# Nanobody substitutions against an IrrE N-terminal-like domain protein

The target is an IrrE N-terminal-like domain-containing protein from Candidatus Pacearchaeota.

Target sequence: MGVYQGYQIFMRHHGKVIPLSLQEGHSGFFEVIRSIDIIAIGVNESLTQPEKVKTIIHEFVHLGIEREHIFGDYNSNPFNNMDKNDFTRYEENVESLTQDIYNCQPRFVEHIMQRFLRKD

Starting nanobody, numbered sequentially rather than by an antibody scheme: QVQLVETGGGLVQAGGSLRLSCAASGSTSSILLMGWFRQAPGKEREFVATIWLPGGDTYYADSVKGRFTISRDNGKNMVYLQMHSLKPEDTAIYYCAAFVYLPSDRRGFKIYWGQGTQVTVSS

Computed backbone of the complex, before any changes:
Amino acid sequence: MGVYQGYQIFMRHHGKVIPLSLQEGHSGFFEVIRSIDIIAIGVNESLTQPEKVKTIIHEFVHLGIEREHIFGDYNSNPFNNMDKNDFTRYEENVESLTQDIYNCQPRFVEHIMQRFLRKD
Amino acid sequence: QVQLVETGGGLVQAGGSLRLSCAASGSTSSILLMGWFRQAPGKEREFVATIWLPGGDTYYADSVKGRFTISRDNGKNMVYLQMHSLKPEDTAIYYCAAFVYLPSDRRGFKIYWGQGTQVTVSS
């Protein structure tokens, strides 16, 4: 459920998936550009297509969980102020949900691939 | 690390046209989004138009849709705002903006602003 809420919020706010050259080990991120009310998901362009799909799903899970805070002040957002242990546990939970979705929701996975990763 | 210089502002009669230009220099390879904002005297700065550098997708404020066109020269770091059917309410200082992703910081985009160029539309 949370991943679909993240997807819906992303699409409602003119969401854009952007290929980027990120550091090794960094798969992606989401960011809210508050001045224009746009959500961007950056995806490391060096990743394989399956890894890119998982990265996008991962960010949708984040958006779904964090939805009540993403348009508020960045520095007062509790998800931007976790200590290391809380952040590690949070990321492990997000990753577990991501793997479950990737393995168990093939229609959604295909939709992500076609909608955001189709070559034009 | 990004410098923005706007040109093309001026005085024009209602119904007229102007074309604004913005030249970006410095560390421009990290710019993902460029756009135009405007601020009239006594009002808050408002969004006008943006263009995504990957893919070229554009987005406009409702108040300018159909009258203004944002574009980019891919061979140069130039962004343009073509303005048609100008109205007195379009009178404002127009600012170019560049949204830069900083790879060493996952906190988001840094916004760089130009100095602004005055557009005055007389009736």

All structures and effects on binding described here are computed predictions, not measurements.

## Trp52 to Arg and Phe99 to Leu

With Trp52 to Arg in CDR2 and Phe99 to Leu in CDR3, the nanobody is predicted to bind more loosely than the starting design. The pair removes two aromatic rings and adds a positive charge. Neither version has a reliable placement on the target, so contacts cannot explain the difference. The starting sequence remains the working design, the one each candidate is built on and compared with.

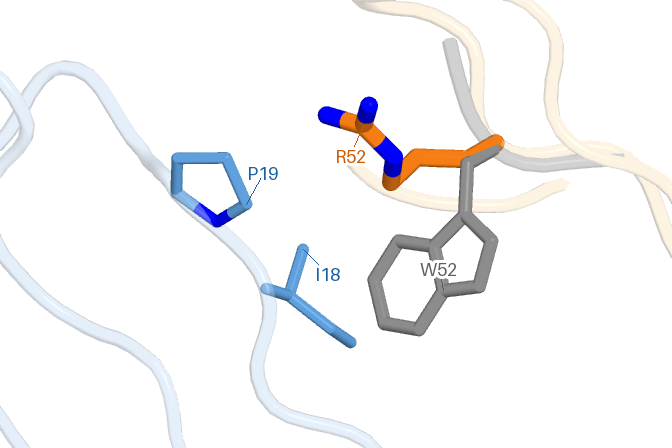
Trp52 to Arg near target Ile18 and Pro19, with the old binder overlaid on the new pose, the old side chain gray, the new one orange and target residues blue. The close-ups each come from a single predicted structure, whose polar contacts are dashed; the text goes by what most predictions agree on, which may be fewer bonds.

## Pro54 to Gly and Tyr59 to Pro

The variant carrying Pro54 to Gly and Tyr59 to Pro, both in CDR2, loses predicted affinity. Glycine frees the backbone and proline restricts it, so the loop may change shape. The binding position is still uncertain, and neither substitution is kept.

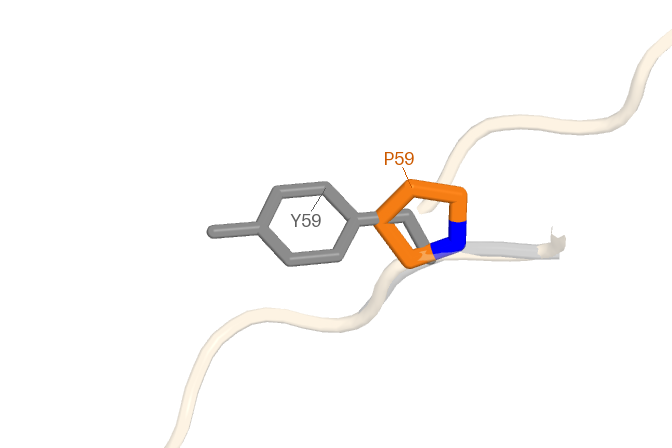
Tyr59 to Pro, with the old binder overlaid on the new pose and no target residue near enough to draw.

## Tyr101 to Asn

Once Tyr101 to Asn is introduced in CDR3, the nanobody becomes a weaker binder in the prediction. A small polar amide offers less surface for burial than an aromatic ring, but without a dependable pose no lost contact can be identified. Tyr101 stays.

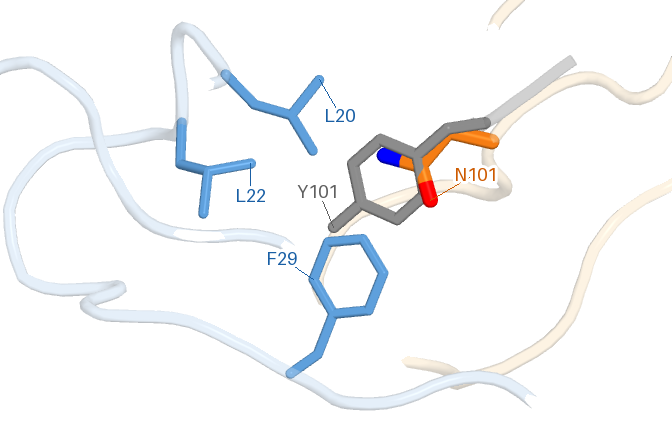
Tyr101 to Asn beside target Leu20, Leu22 and Phe29.

## Leu33 to Phe and Arg106 to Tyr

With Leu33 to Phe in CDR1 and Arg106 to Tyr in CDR3, the nanobody is expected to outbind the working design. It now settles into a defined pose, with Phe33 against target Ile36 and Ile38, two greasy side chains well suited to a flat, nonpolar ring. Tyr106 has no consistent partner. Phe33 is therefore the more visible contributor, though the pairing leaves the credit uncertain. Both substitutions enter the working design.

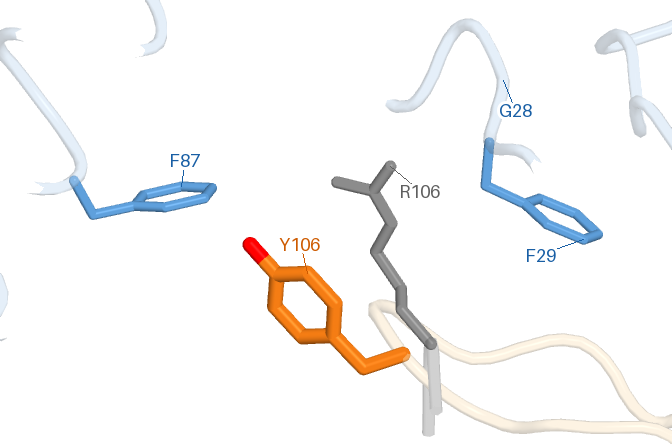
Arg106 to Tyr with target Gly28, Phe29 and Phe87.

## Phe33 to Tyr and Phe109 to Leu

Phe33 to Tyr, together with Phe109 to Leu in CDR3, gives much looser predicted binding. In the working design, Phe33 lies on target Ile36 and Ile38, while Phe109 rests against target Glu31, Ile33 and Ala40 and hydrogen-bonds to Glu31 through its own backbone. The candidate has no clear pose. A hydroxyl among the isoleucines may be costly, or leucine may fit its site poorly. Both substitutions are dropped.

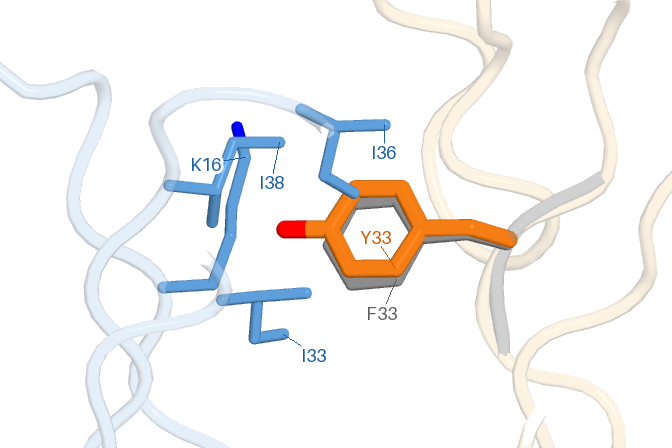
Phe33 to Tyr, with the variant overlaid on the earlier pose, among target Lys16, Ile33, Ile36 and Ile38.

## Trp52 to Asp and Tyr101 to Leu

The Trp52 to Asp, Tyr101 to Leu variant loses a great deal of predicted affinity. Before the change, Trp52 covers target Lys16 and Ile18, and Tyr101 covers target Leu20 and Phe29. Afterwards the nanobody cannot be placed with confidence. Aspartate could in principle pair with the lysine, but giving up two broad rings probably costs more than that could return. The working design is unchanged.

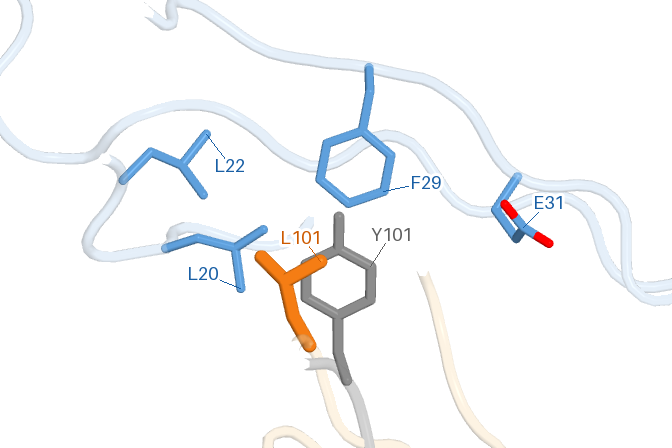
Tyr101 to Leu near target Leu20, Leu22, Phe29 and Glu31.

## Tyr106 to Ile and Ile111 to Arg

Once Tyr106 to Ile and Ile111 to Arg are introduced in CDR3, the nanobody is modelled as a weaker binder. Tyr106 had no stable contact and Ile111 only grazed target Ser35, yet the pose becomes uncertain. Those sparse contacts do not account for the loss, which might instead involve the shape of the loop. Neither substitution is retained.

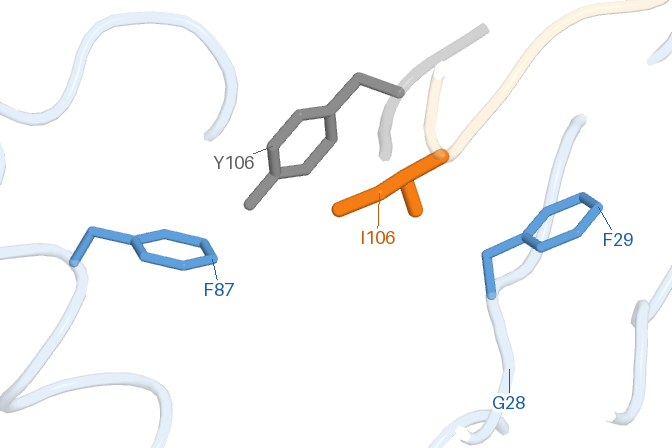
Tyr106 to Ile, with the variant overlaid on the earlier pose, near target Gly28, Phe29 and Phe87.

## Phe33 to Tyr and Phe99 to Val

With Phe33 to Tyr and Phe99 to Val in place, the nanobody is predicted to underperform the working design. The two phenylalanines share a hydrophobic patch, Phe33 on target Ile36 and Ile38, and Phe99 on target Ile33 and Ile36. The candidate lacks a trustworthy pose and is set aside. Both candidates with Tyr33 fare worse, which suggests the hydroxyl is unwelcome, although each carries a second change.

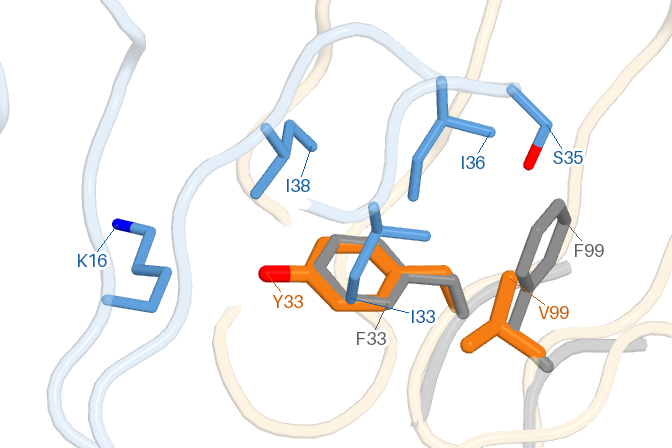
Phe33 to Tyr and Phe99 to Val with target Lys16, Ile33, Ser35, Ile36 and Ile38.

## Gly108 to Asn and Phe109 to Ile

Gly108 to Asn and Phe109 to Ile, neighbours in CDR3, give much tighter predicted binding. Gly108 only brushed target Glu31. Asn108 hydrogen-bonds to it through both backbone and side chain, and also leans on target Phe29. Ile109 keeps the backbone bond to Glu31 and the packing against Glu31 and Ile33, but no longer reaches target Ala40. Binder Tyr106 now meets Tyr74 on a target helix.

The amide is a natural partner for glutamate, and branched isoleucine favors an extended backbone, so together they may seat CDR3 more firmly along this target strand. Both are carried forward.

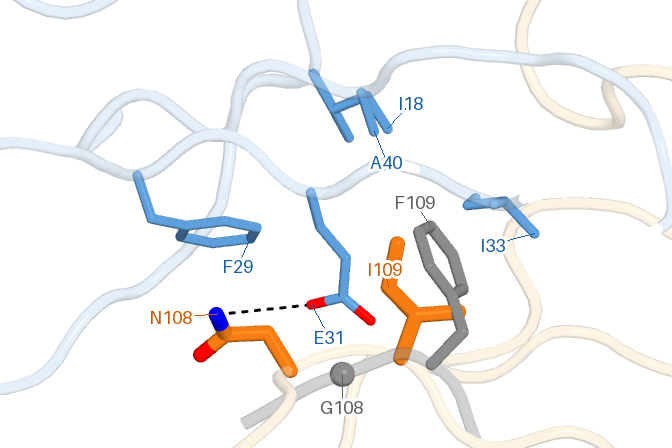
Gly108 to Asn and Phe109 to Ile with target Ile18, Phe29, Glu31, Ile33 and Ala40.

## Tyr101 to Arg and Ile109 to Val

The variant with Tyr101 to Arg and Ile109 to Val suffers a large drop in predicted affinity. Tyr101 had been resting on target Leu20, Leu22 and Phe29, and Ile109 on target Glu31 and Ile33. No convincing pose remains. Arginine brings charge to a nonpolar patch and valine offers one carbon less for packing, so either could be responsible. The pair is discarded.

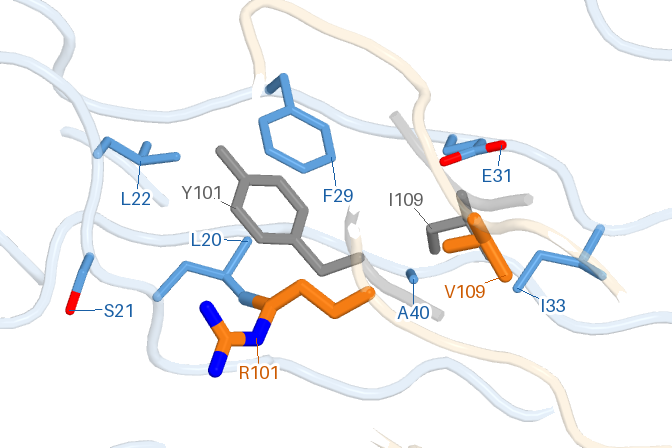
Tyr101 to Arg and Ile109 to Val with target Leu20, Ser21, Leu22, Phe29, Glu31, Ile33 and Ala40.

## Tyr101 to Ile

Once Tyr101 to Ile is introduced alone, the nanobody becomes a far weaker binder in the model. Isoleucine still touches target Phe29 but misses Leu20 and Leu22. The effect spreads along CDR3: Tyr106 leaves target Tyr74, and Asn108 loses its contact with Phe29 and its side-chain bond to Glu31. Hydrophobicity alone seems insufficient here, and the ring's reach probably also helps position the loop. Tyr101 is retained.

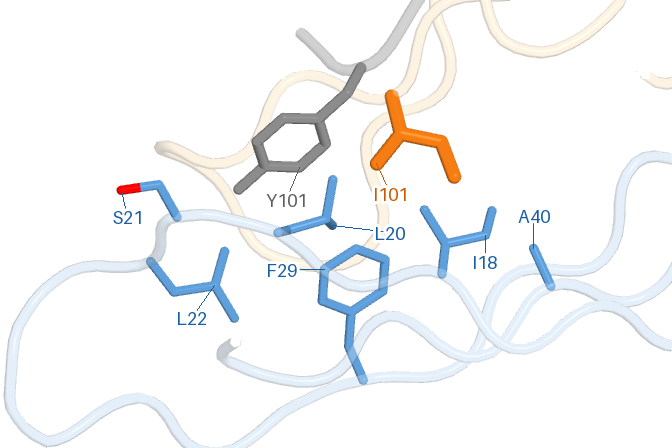
Tyr101 to Ile among target Ile18, Leu20, Ser21, Leu22, Phe29 and Ala40.

## Phe99 to Asn and Asn108 to Pro

With Phe99 to Asn and Asn108 to Pro in place, the nanobody is expected to roughly match the working design. Asn99 keeps the contact with target Ile33, gives up Ile36 and adds a hydrogen bond to Ser35 in a target loop. Pro108 still meets target Phe29 but makes neither of Asn108's bonds to Glu31. Elsewhere, binder Phe33 gains target Ile33 and binder Arg107 gains target Tyr74. Gains and losses may cancel, and the working design stays as it is.

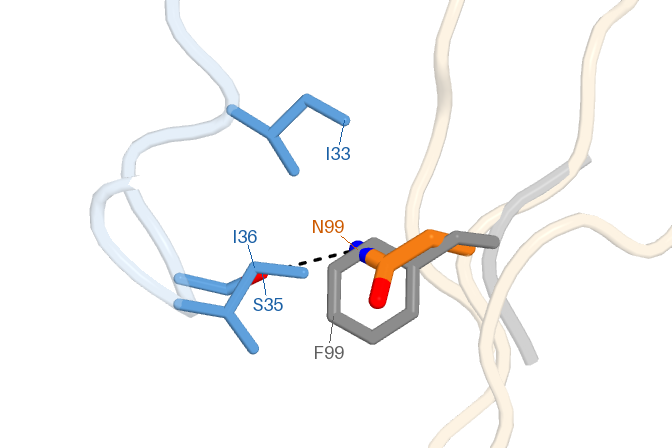
Phe99 to Asn beside target Ile33, Ser35 and Ile36.

## Trp52 to Phe

Trp52 to Phe on its own gives tighter predicted binding. Phenylalanine lies against target Lys16 and Ile18 just as tryptophan did, so the contacts do not explain the gain. The smaller ring may fit more comfortably against the isoleucine and the lysine's hydrocarbon stem. Phe52 joins the working design.

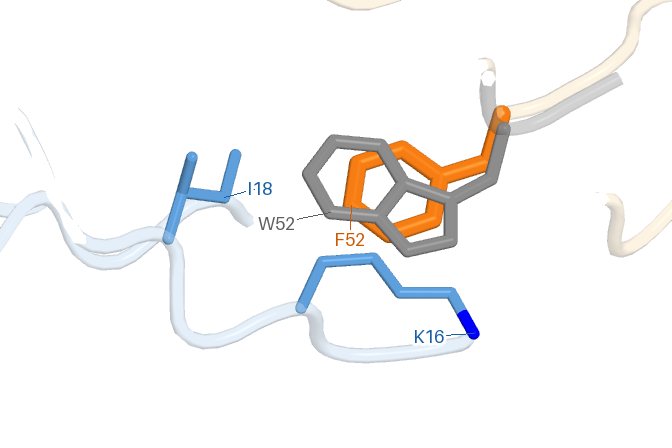
Trp52 to Phe against target Lys16 and Ile18.

## Pro54 to Arg and Phe99 to Asn

The Pro54 to Arg, Phe99 to Asn variant gains predicted affinity. Pro54 had no lasting contact, whereas Arg54 lies along target Ile18 and hydrogen-bonds to the backbone of target Pro19, a job suited to a long side chain with a polar tip. Asn99 again trades packing on target Ile36 for a bond to Ser35 while staying against Ile33. Each adds a hydrogen bond, and their shares of the gain cannot be separated. Both are kept.

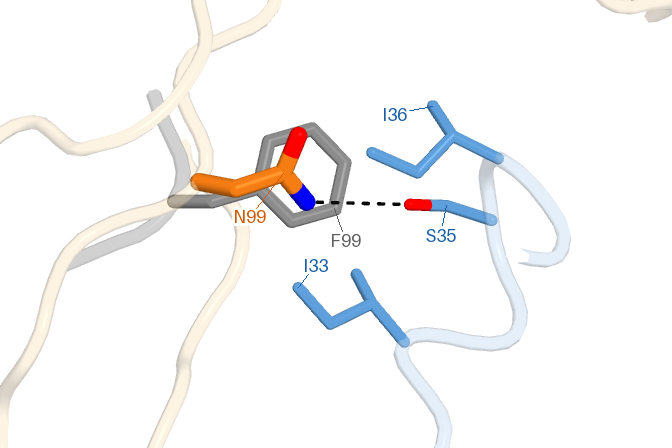
Phe99 to Asn with target Ile33, Ser35 and Ile36.

## Asn108 to Lys and Ile109 to Val

Once Asn108 to Lys and Ile109 to Val are introduced, the nanobody is computed to be a much weaker binder. The original pair bonded to target Glu31 and packed against target Phe29 and Ile33, but the candidate has no settled pose. Lysine complements glutamate in charge, yet may be too long for this spot. Val109 has now appeared in two steep losses, so it is also a suspect. Neither is adopted.

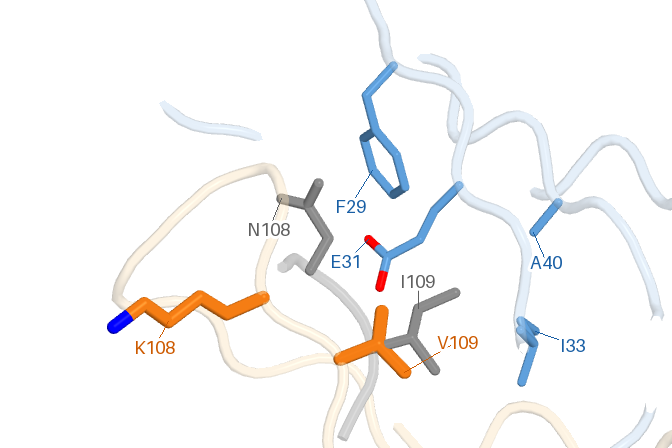
Asn108 to Lys and Ile109 to Val, with the variant overlaid on the earlier pose, near target Phe29, Glu31, Ile33 and Ala40.

## Asn108 to Met and Ile109 to Lys

With Asn108 to Met and Ile109 to Lys in place, the nanobody is predicted to fall far short of the working design. Its placement on the target again becomes unreliable. Methionine cannot reproduce the amide's bond to target Glu31, and lysine puts a charge where isoleucine lay against target Ile33. Two long, flexible side chains may also hold the loop less firmly. The working design keeps Asn108 and Ile109.

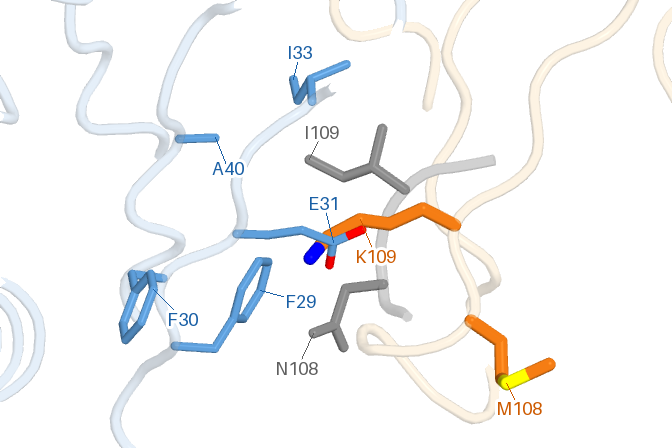
Asn108 to Met and Ile109 to Lys, with the variant overlaid on the earlier pose, near target Phe29, Phe30, Glu31, Ile33 and Ala40.

## Phe33 to Leu and Phe52 to Trp

Phe33 to Leu and Phe52 to Trp, both returns to starting residues, give much looser predicted binding. Phe33 had spanned target Ile33, Ile36 and Ile38, and Phe52 had covered target Lys16 and Ile18. The candidate has no well-defined pose. Earlier designs held a pose with Trp52, which points toward Leu33 as the larger problem, though it is not tested alone. Both phenylalanines stay.

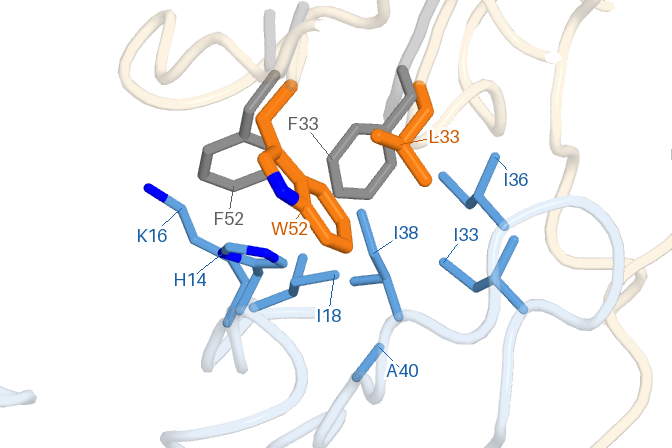
Phe33 to Leu and Phe52 to Trp with target His14, Lys16, Ile18, Ile33, Ile36, Ile38 and Ala40.

## The resulting design

The best design overall is the one formed by adding Pro54 to Arg and Phe99 to Asn. It also carries Leu33 to Phe, Trp52 to Phe, Arg106 to Tyr, Gly108 to Asn and Phe109 to Ile. It is predicted to bind far better than the starting nanobody, and its interface is modelled with confidence.

Final sequence: QVQLVETGGGLVQAGGSLRLSCAASGSTSSILFMGWFRQAPGKEREFVATIFLRGGDTYYADSVKGRFTISRDNGKNMVYLQMHSLKPEDTAIYYCAANVYLPSDYRNIKIYWGQGTQVTVSS

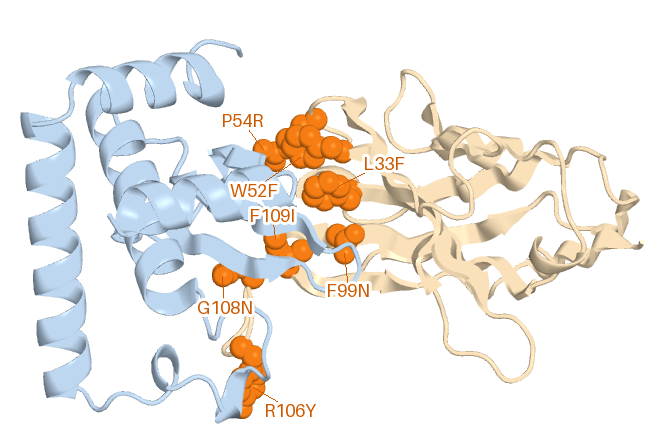
The whole final complex, with the target pale blue, the binder pale orange and the side chains that differ from the start as orange spheres.

## What the target wants from a binder

The predictions favor nonpolar rings over the target's exposed hydrophobic side chains. Binder Phe33 covers target Ile33, Ile36 and Ile38, with framework Phe47 and CDR2 Thr50 also on Ile36. Binder Tyr101 spans target Leu20, Leu22 and Phe29, and Tyr106 reaches target Tyr74. Against target Lys16 and Ile18, phenylalanine is preferred to tryptophan at binder position 52.

The favored designs surround this packing with hydrogen bonds. Binder Asn108 and Ile109 engage target Glu31, with the isoleucine also resting on target Ile33. Binder Asn99 bonds to target Ser35, and Arg54 to the backbone of target Pro19. The unchanged binder residues Asp57 and Tyr59 meet target Lys16 with a salt bridge and a hydrogen bond, respectively.

The clearest thing to avoid is replacing Tyr101, since every alternative tried is predicted to bind worse, including two tested alone. On the weaker evidence of paired substitutions, the predictions also disfavor leucine or tyrosine at binder position 33, charged residues at 52, lysine or methionine at 108, and leucine, valine or lysine at 109.